The starting design is an antibody Fv that sits against the helices of a bacterial toxin, making contact mainly through CDR-H1 and CDR-H3, with support from the light chain.

Target sequence: MAGYNLSSKAAADLESIYEYTILQFGLEQARGYLFGLHERFQALAAHPTQGRRADELAPGLRRVEYQSHIVFYISMDNGIRIVRVLHQRMDVTRHL

Starting design: VH: EVTLKESGPALVKPTQTLTLTCTFSGFSLDFLKIHVGWIRQPPGKALEWLANINGKDKKSYNPSLKNRLTISKDTSKNQVVLTMTNMDPVDTATYYCARGLFGIFDVWGQGTMVTVSS VL: DIQMTQSPSSLSASVGDRVTITCLASEDISNDLAWYQQKPGKAPKLLIYAASSLRSGVPSRFSGSGSGTDYTLTISSLQPEDFATYYCQQYKNNPLTFGGGTKVEIK

A model of the two together, with the target as the first chain:
């Protein structure tokens, strides 16, 4: 099973998503959502080309949707690096 | 590849201390709430959770065994170590290490059989 | 501690059968329930988390349901590779606890 790592900004994004989801939907929903993101990251690591190319935003960048969020990542020799995890309604150019 | 592998003695005498090492690769304990845990299974019996440790060195133990268990990690070697004191024949089991999130174990090692016998 | 009671402890079934396994928690676990499959001599494999969420790569014939204290694993059409022992596990509170297991055998 190929692996993933997180940029420091992506790690902060995940902490913010967890806290927000707890406040809006409760702990059980937040745990399910983050576990689902974890599973998506592992799937992307196994098949890095499955995401849509986003080279217009940064060289080598790819993106996929997961429920209310967009996962931005790049390929690595032995997996992927998660660059950001942003809400779908955010202005991507401001936050990348 | 995400992998975990248990290593340690196959045979332990009663009262001895068991030390088991879980060597993992393909992931980091840096992700929010990722942990490594130890679970054992006596032959023909149910699974029993022993202990968890996460990347921030937060540890939790099965309270029925906590005075006998110590869990630690060496992140430079990608290892998690379980020590269990005062072994008894009832502790004979297959011991697994597993990666988890929120107490859910999504990747398991192959397990190592430990027999406690005179 | 939260006790998990699985039933039945074993069952015999034929390929194509619908199989239902029950897991009862001693107190409300708020869908913090996982199901694992274990074949002889192998480590458990996670099938379902959050009571009903299917892990990526697990066949759709597996489903989970229930709430509160009562949970069910269903295999809609049993396949030869499904003969195994199944465990539920709660992760609401420490200690993490498993059910006693349900062995599914070929009839």
């Amino acid at each position: 099973m190929a692996g993933y790592n997180l940029s420091s900004k992506a790690a902060a994004d995940l902490e913010s998503i967890y806290e927000y989801t707890i406040l809006q939907f409760g702990l059980e929903q937040a745990r399910g959502y983050l576990f689902g993101l974890h599973e998506r990251f592992q799937a992307l690591a196994a098949h890095p080309t499955q995401g849509r190319r986003a080279d217009e935003l940064a060289p080598g960048l790819r993106r996929v949707e997961y429920q209310s969020h967009i996962v931005f990542y790049i390929s690595m020799d032995n997996g992927i690096r998660i660059v950001r995890v942003l809400h779908q309604r955010m202005d991507v150019t401001r936050h990348l | 590849e995400v992998t975990l592998k248990e290593s340690g003695p196959a045979l332990v005498k009663p009262t001895q201390t068991l030390t088991l090492t879980c060597t993992f690769s393909g992931f980091s304990l840096d992700f929010l709430k990722i942990h490594v845990g130890w679970i054992r299974q006596p032959p023909g019996k149910a699974l029993e959770w022993l202990a968890n440790i996460n990347g921030k060195d937060k540890k939790s133990y099965n309270p029925s065994l906590k005075n006998r268990l110590t869990i630690s990690k060496d992140t430079s070697k990608n290892q998690v170590v379980l020590t269990m004191t005062n072994m008894d024949p009832v502790d004979t089991a297959t011991y697994y290490c597993a990666r988890g999130l929120f107490g859910i174990f999504d990747v398991w090692g192959q397990g190592t059989m430990v027999t406690v016998s005179s | 501690d939260i006790q998990m009671t699985q039933s039945p402890s074993s069952l015999s079934a034929s390929v194509g059968d619908r199989v239902t396994i029950t897991c009862l928690a001693s107190e409300d676990i708020s869908n913090d329930l996982a199901w694992y499959q274990q074949k002889p001599g192998k480590a458990p494999k996670l099938l379902i988390y959050a009571a009903s969420s299917l892990r990526s790569g697990v066949p759709s014939r597996f489903s989970g349901s229930g709430s509160g204290t009562d949970y069910t694993l269903t295999i809609s059409s049993l396949q030869p590779e499904d003969f195994a022992t199944y465990y539920c596990q709660q992760y609401k509170n420490n200690p993490l606890t498993f059910g006693g297991g349900t062995k599914v055998e070929i009839k």

All complexes described here are computed models, and the binding outcomes are predicted from them rather than measured. Numbering is sequential along each chain; binder residues are labelled heavy or light, and all others belong to the target.

Heavy Phe31 lies against target Leu6 and Leu14, and heavy Phe102 against Tyr18, Arg31 and Leu34. Heavy Leu101 and Ile104 join light Leu46 and Tyr49 around target Phe35. Salt bridges link light Asp32 to target Arg31 and light Arg55 to target Glu39. Each trial edits the best design so far, called the template, and is compared with it.

Trial 1 combines heavy F31H and L101D, replacing the ring on target Leu6 and Leu14 and the leucine on target Phe35 and His38. The pair is predicted to diminish binding sharply and is dropped. No reliable pose emerges. Putting polar or charged groups against hydrophobic surfaces is probably costly, though neither edit can be singled out.

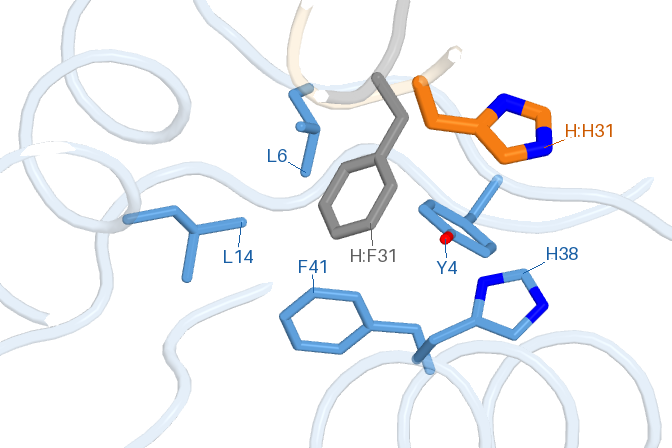
Heavy F31H near target Leu6 and Leu14, with the old side chain gray, the new one orange and target residues blue. Each close-up shows one of several predicted models, with close polar atoms joined by dashes; only those that persist from model to model count as bonds in the text.

Trial 2 makes heavy L32Y, where the leucine touches target Glu15 and Tyr18. Predicted binding is essentially unchanged, and the template stays. Tyrosine meets the same neighbours, which suggests that a larger, aromatic side chain finds little extra to use.

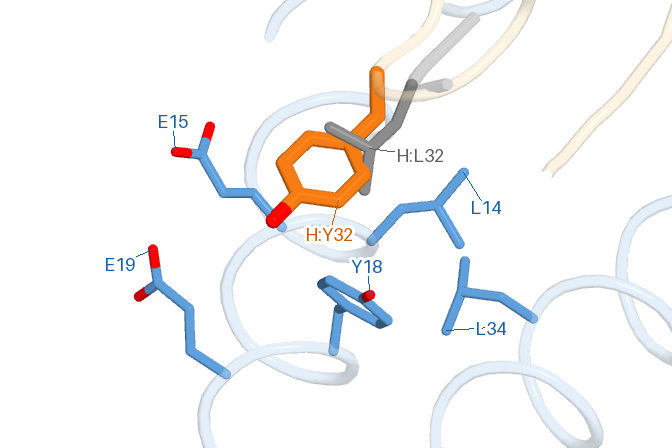
Heavy L32Y beside target Glu15 and Tyr18.

In trial 3, heavy L101Y replaces the leucine on target Phe35 and His38, and heavy F102K the ring on Tyr18, Arg31 and Leu34. Together they are predicted to diminish binding, so neither is kept. The variant cannot be placed with confidence. Lysine may be unfavorable beside positively charged target Arg31, and the bulkier tyrosine may also contribute.

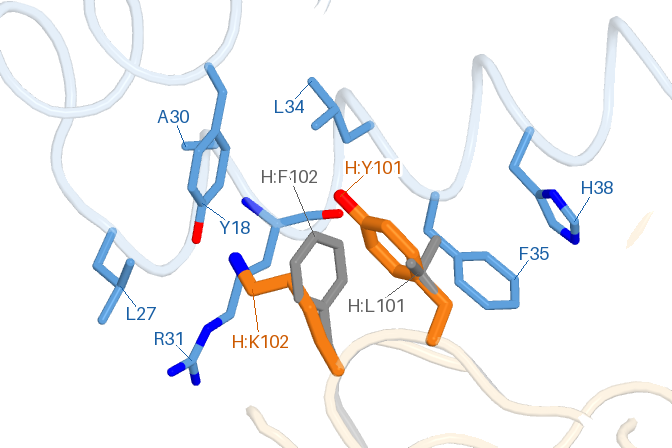
Heavy L101Y and F102K, overlaid on the template's pose, near target Tyr18, Arg31, Leu34 and Phe35.

Trial 4 applies light R55N to the arginine that forms a salt bridge with target Glu39. This edit alone is predicted to diminish binding greatly and is discarded. Modelling yields no dependable arrangement; a short, neutral amide plausibly fails to engage the glutamate.

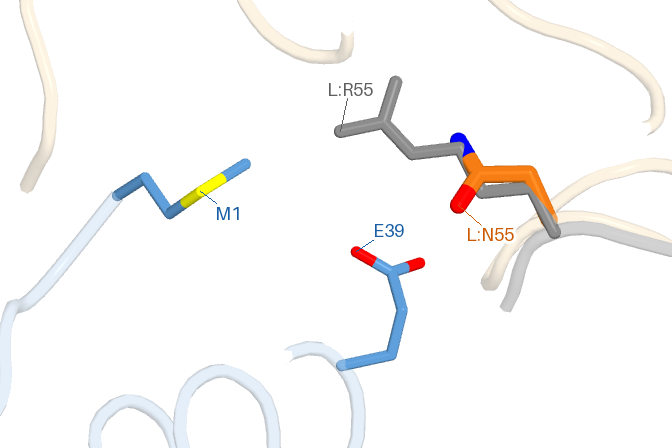
Light R55N, overlaid on the template's pose, with target Met1 and Glu39.

Trial 5 pairs heavy L32P, at the contact with target Glu15 and Tyr18, with light R55H, at the salt bridge to Glu39. The combination is predicted to boost binding strongly and becomes the template. Heavy Pro32 rests on target Leu14, Glu15 and Leu34, while light His55 hydrogen-bonds to Glu39, so that salt bridge is dispensable in this setting. Heavy Asp30 now reaches target Leu6, and heavy Phe31 adds Tyr4 and Leu34. Proline restricts the backbone and may seat CDR-H1 more snugly, but the effects of the edits are not separated.

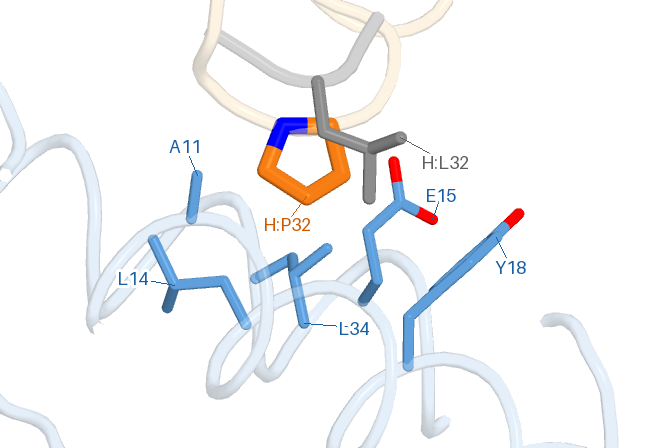
Heavy L32P with target Leu14, Glu15, Tyr18 and Leu34.

Trial 6 introduces heavy F31Y and L101M. The phenylalanine occupies a pocket lined by target Tyr4, Leu6, Leu14, Leu34, His38 and Phe41, and the leucine touches Phe35 and His38. Binding is predicted to diminish sharply, leaving the template in place. Heavy Tyr31 hydrogen-bonds to the backbone of target Leu34 and His38, and heavy Met101 adds Leu34, but heavy Asp30 loses Leu6 and heavy Pro32 loses Leu34. Burying a hydroxyl may cost more than its hydrogen bonds return, although methionine could share the blame.

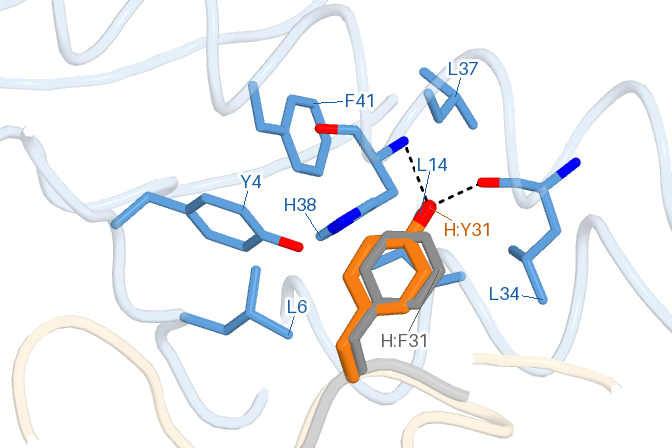
Heavy F31Y among target Tyr4, Leu6, Leu14, Leu34, His38 and Phe41.

Trial 7 makes heavy H35G, removing a side chain that has no persistent contact with the target. The edit is predicted to boost binding and is carried forward. Glycine makes no steady contact either, but heavy Phe102 gains target Phe35, while light Asp32 loses its salt bridge to Arg31. The benefit appears indirect, perhaps because the freed space lets CDR-H3 settle differently.

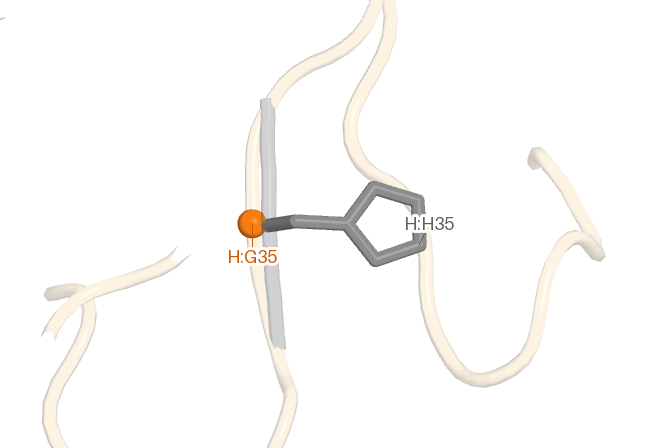
Heavy H35G, with no target residue near enough to be drawn.

Trial 8 restores starting residues through heavy P32L and light H55R, replacing the proline on target Leu14, Glu15 and Leu34 and the histidine bonded to Glu39. The reversal is predicted to diminish binding greatly and is not adopted. The salt bridges to target Glu39 and Arg31 return, yet heavy Asp30 leaves Leu6 and heavy Phe31 loses Tyr4 and Phe41. Close CDR-H1 packing seems to be worth more than these charge pairs.

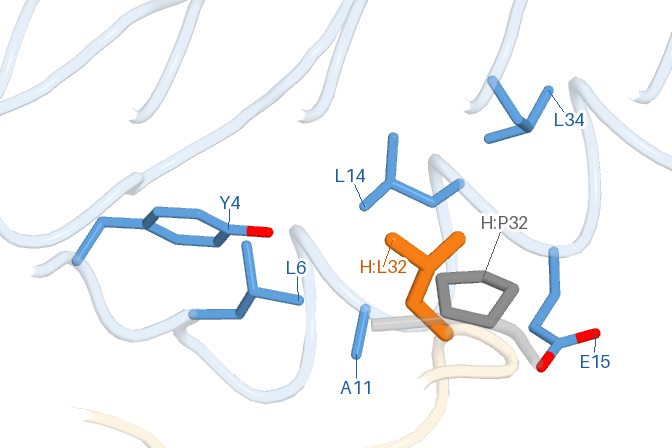
Heavy P32L near target Leu14, Glu15 and Leu34.

In trial 9, light S30K changes a serine that only grazes target Glu28, and light S56Y one that has a backbone hydrogen bond with Glu39. The prediction shows no appreciable change in binding, so the template stands. The lysine remains marginal. The tyrosine keeps the backbone bond, lies against target Ala43 and Ala46, and hydrogen-bonds to His47. These added contacts do not explain the neutral result.

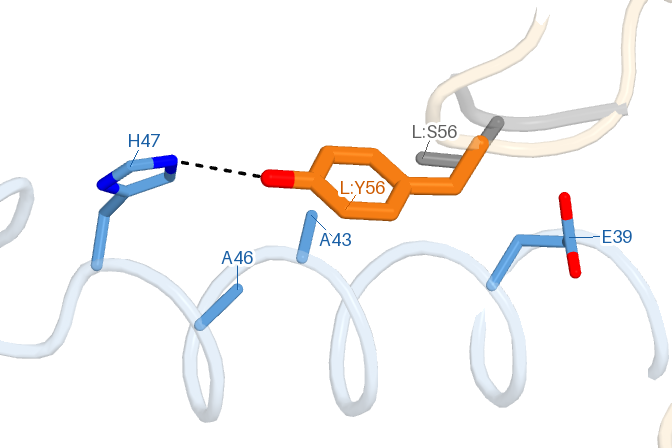
Light S56Y with target Glu39, Ala43, Ala46 and His47.

Trial 10 tests heavy I104M, where isoleucine rests against target Phe35. It is predicted to diminish binding severely, and isoleucine is retained. Methionine still touches Phe35, but heavy Phe102 loses that ring and light Tyr49 loses target Glu39. The branched isoleucine may brace its neighbours in a way that flexible methionine cannot.

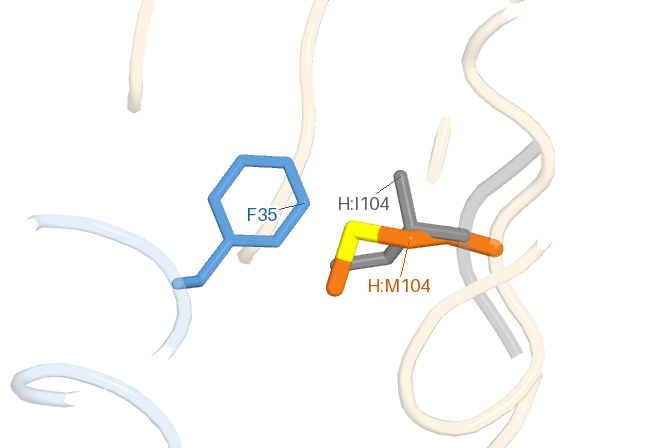
Heavy I104M beside target Phe35.

Trial 11 joins heavy P32E, at the contact with target Leu14, Glu15 and Leu34, to heavy V107S, at the contact with Met1. These edits are predicted to diminish binding sharply and are set aside. The glutamate lies near like-charged target Glu15, the serine has no stable partner, and heavy Phe31 loses Tyr4 and His38. Repulsion and lost packing probably outweigh the contacts gained elsewhere, including a restored salt bridge to target Arg31.

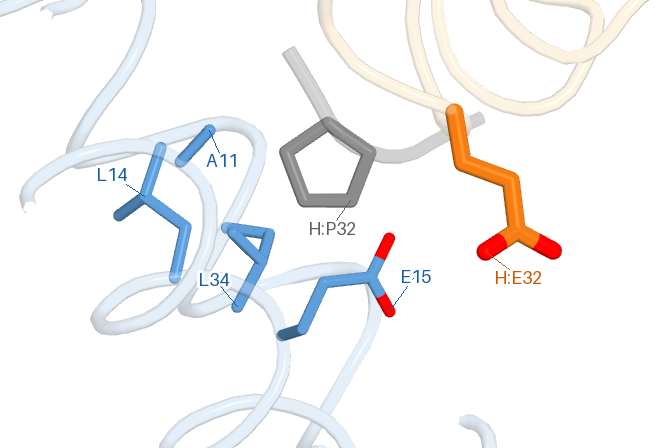
Heavy P32E near target Ala11, Leu14, Glu15 and Leu34.

Trial 12 changes the same proline with heavy P32Q, while heavy L101G removes the side chain on target Phe35 and His38. Binding is predicted to diminish greatly, and the template holds. The model leaves the binder's position uncertain. Both edits allow more backbone freedom and remove nonpolar contact surface, which could loosen both loops.

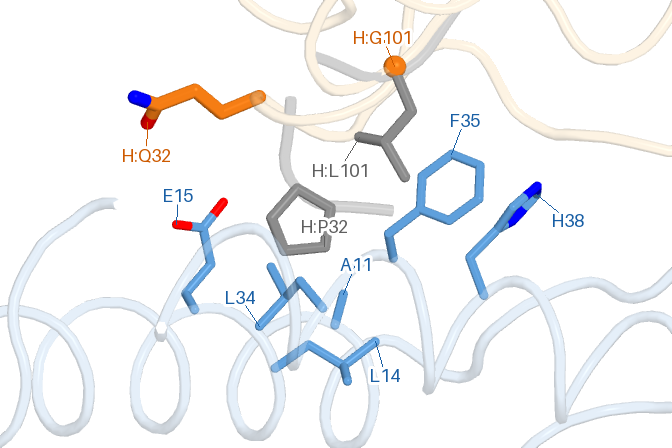
Heavy P32Q and L101G, overlaid on the template's pose, near target Leu14, Glu15, Phe35 and His38.

Trial 13 makes heavy F102E, replacing the ring that contacts target Tyr18, Arg31, Leu34 and Phe35. The edit is predicted to diminish binding severely and is rejected. No trustworthy pose is available. Although glutamate could in principle pair with target Arg31, this site seems to need a broad hydrophobic side chain.

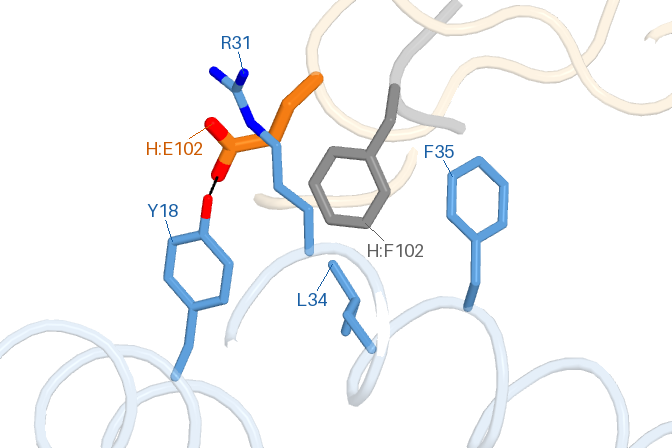
Heavy F102E with target Tyr18, Arg31, Leu34 and Phe35.

Trial 14 combines heavy K33E, where lysine lies on target Tyr18, with heavy I34M, where isoleucine only brushes Tyr4 and His38. The pair is predicted to boost binding and enters the template. Heavy Glu33 keeps the Tyr18 contact, and heavy Met34 settles against His38. Methionine's longer reach may help, as may a negative charge in the vicinity of target Arg31, but neither is tested alone.

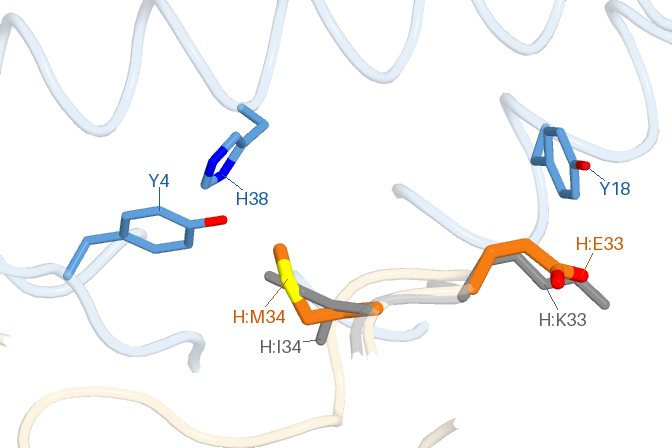
Heavy K33E and I34M with target Tyr4, Tyr18 and His38.

In trial 15, heavy D30S alters the contact with target Leu6, and heavy P32A that with Leu14, Glu15 and Leu34. This variant is predicted to diminish binding and goes no further. Serine only skims target Leu6 and Ala11, and alanine exchanges the proline's packing for a backbone hydrogen bond with Glu15. Heavy Phe31 gains Glu15 but loses Tyr4, His38 and Phe41, suggesting that it slides partly out of its pocket.

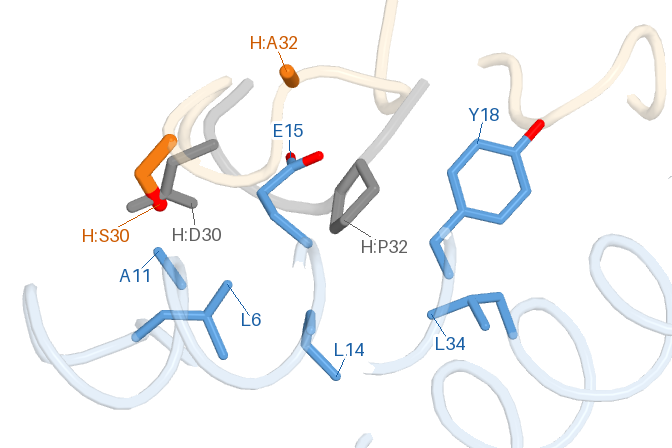
Heavy D30S and P32A near target Leu6, Ala11, Leu14 and Glu15.

Trial 16 pairs heavy L101Y, at the leucine on target Phe35 and His38, with light D32G, at an aspartate close to like-charged Glu28. Binding is predicted to diminish, so both are dropped. The tyrosine contacts target Arg31, Leu34 and Phe35 and hydrogen-bonds to the Arg31 backbone, but misses His38. Heavy Phe102 loses Leu34 and Phe35. The larger ring probably displaces its neighbour, outweighing any relief of charge repulsion.

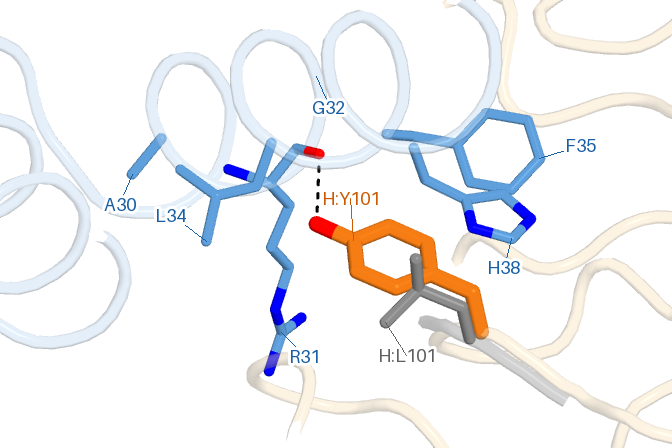
Heavy L101Y with target Arg31, Leu34, Phe35 and His38.

Trial 17 makes heavy P32L, at the proline on target Leu14, Glu15 and Leu34, and heavy N54D, at a CDR-H2 position without a steady target contact. The edits are predicted to diminish binding, and the template is unchanged. Leucine keeps the proline's partners and adds Tyr18, the aspartate remains unengaged, and heavy Glu33 gains a hydrogen bond to Tyr18 and a salt bridge to Arg31. The contacts do not account for the decline; lost backbone rigidity is one possibility.

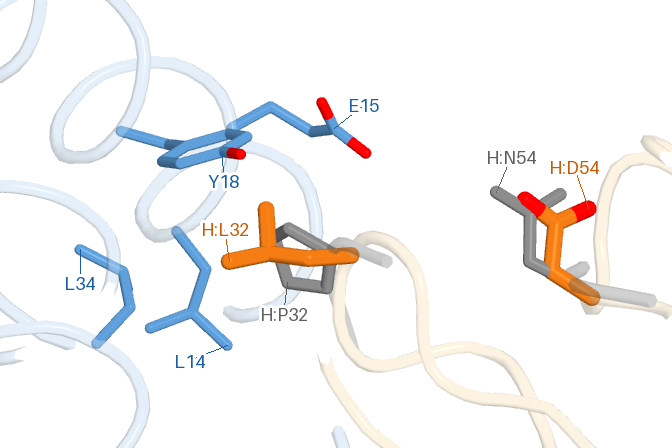
Heavy P32L and N54D with target Leu14, Glu15, Tyr18 and Leu34.

Trial 18 combines heavy F31Y, at the ring on target Tyr4, Leu14, Leu34, His38 and Phe41, with heavy P32N, at the proline on Leu14, Glu15 and Leu34. The pair is predicted to diminish binding sharply and is not kept. Tyrosine touches only target Leu6 and Leu14, asparagine hydrogen-bonds to Glu15, and heavy Glu33 comes near that same acidic residue. The loop appears to shift away from the pocket, and either edit could be responsible.

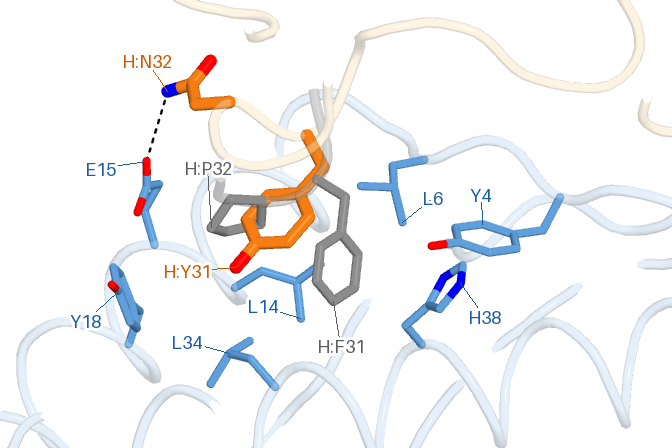
Heavy F31Y and P32N near target Tyr4, Leu6, Leu14, Glu15 and His38.

The best design overall is the template from trial 14, which carries heavy L32P, K33E, I34M and H35G with light R55H. Together these edits are predicted to boost binding greatly over the start, and the interface is modelled with confidence.

Final design: VH: EVTLKESGPALVKPTQTLTLTCTFSGFSLDFPEMGVGWIRQPPGKALEWLANINGKDKKSYNPSLKNRLTISKDTSKNQVVLTMTNMDPVDTATYYCARGLFGIFDVWGQGTMVTVSS VL: DIQMTQSPSSLSASVGDRVTITCLASEDISNDLAWYQQKPGKAPKLLIYAASSLHSGVPSRFSGSGSGTDYTLTISSLQPEDFATYYCQQYKNNPLTFGGGTKVEIK

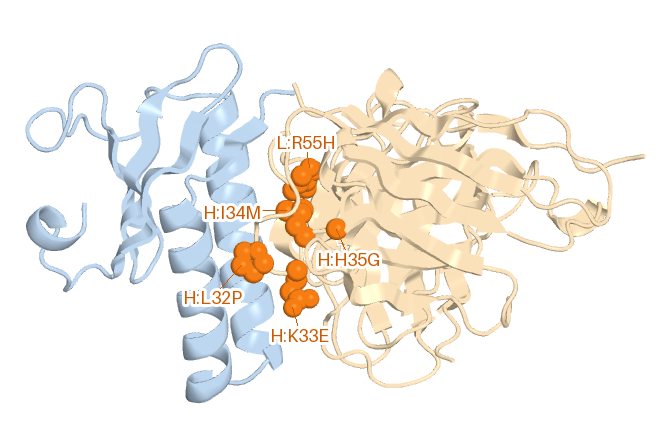
The whole final complex, with the target pale blue, the binder pale orange and side chains that differ from the start shown as orange spheres.

The predictions favor closely fitted hydrophobic side chains on this target's helices. In CDR-H1, that means phenylalanine at heavy 31, in the pocket formed by target Tyr4, Leu14, Leu34, His38 and Phe41, with proline at heavy 32, although the evidence for both comes from paired edits. In CDR-H3, it means leucine at heavy 101, phenylalanine at heavy 102 and branched isoleucine at heavy 104, gathered around target Phe35. Glycine at heavy 35 appears to help indirectly, and heavy Glu33 and Met34 are favored as a pair. Light 55 seems to need a side chain that can engage target Glu39, with histidine favored alongside heavy Pro32. The final model also pairs heavy Lys56 with target Glu15 and heavy Asp106 with His38, though neither position is tested.

The predictions argue against polar or charged replacements at the hydrophobic positions, a flexible methionine at heavy 104, and acidic groups close to target Glu15. Extra hydrogen bonds and salt bridges are not expected to compensate when heavy Phe31 or Phe102 loses its packing.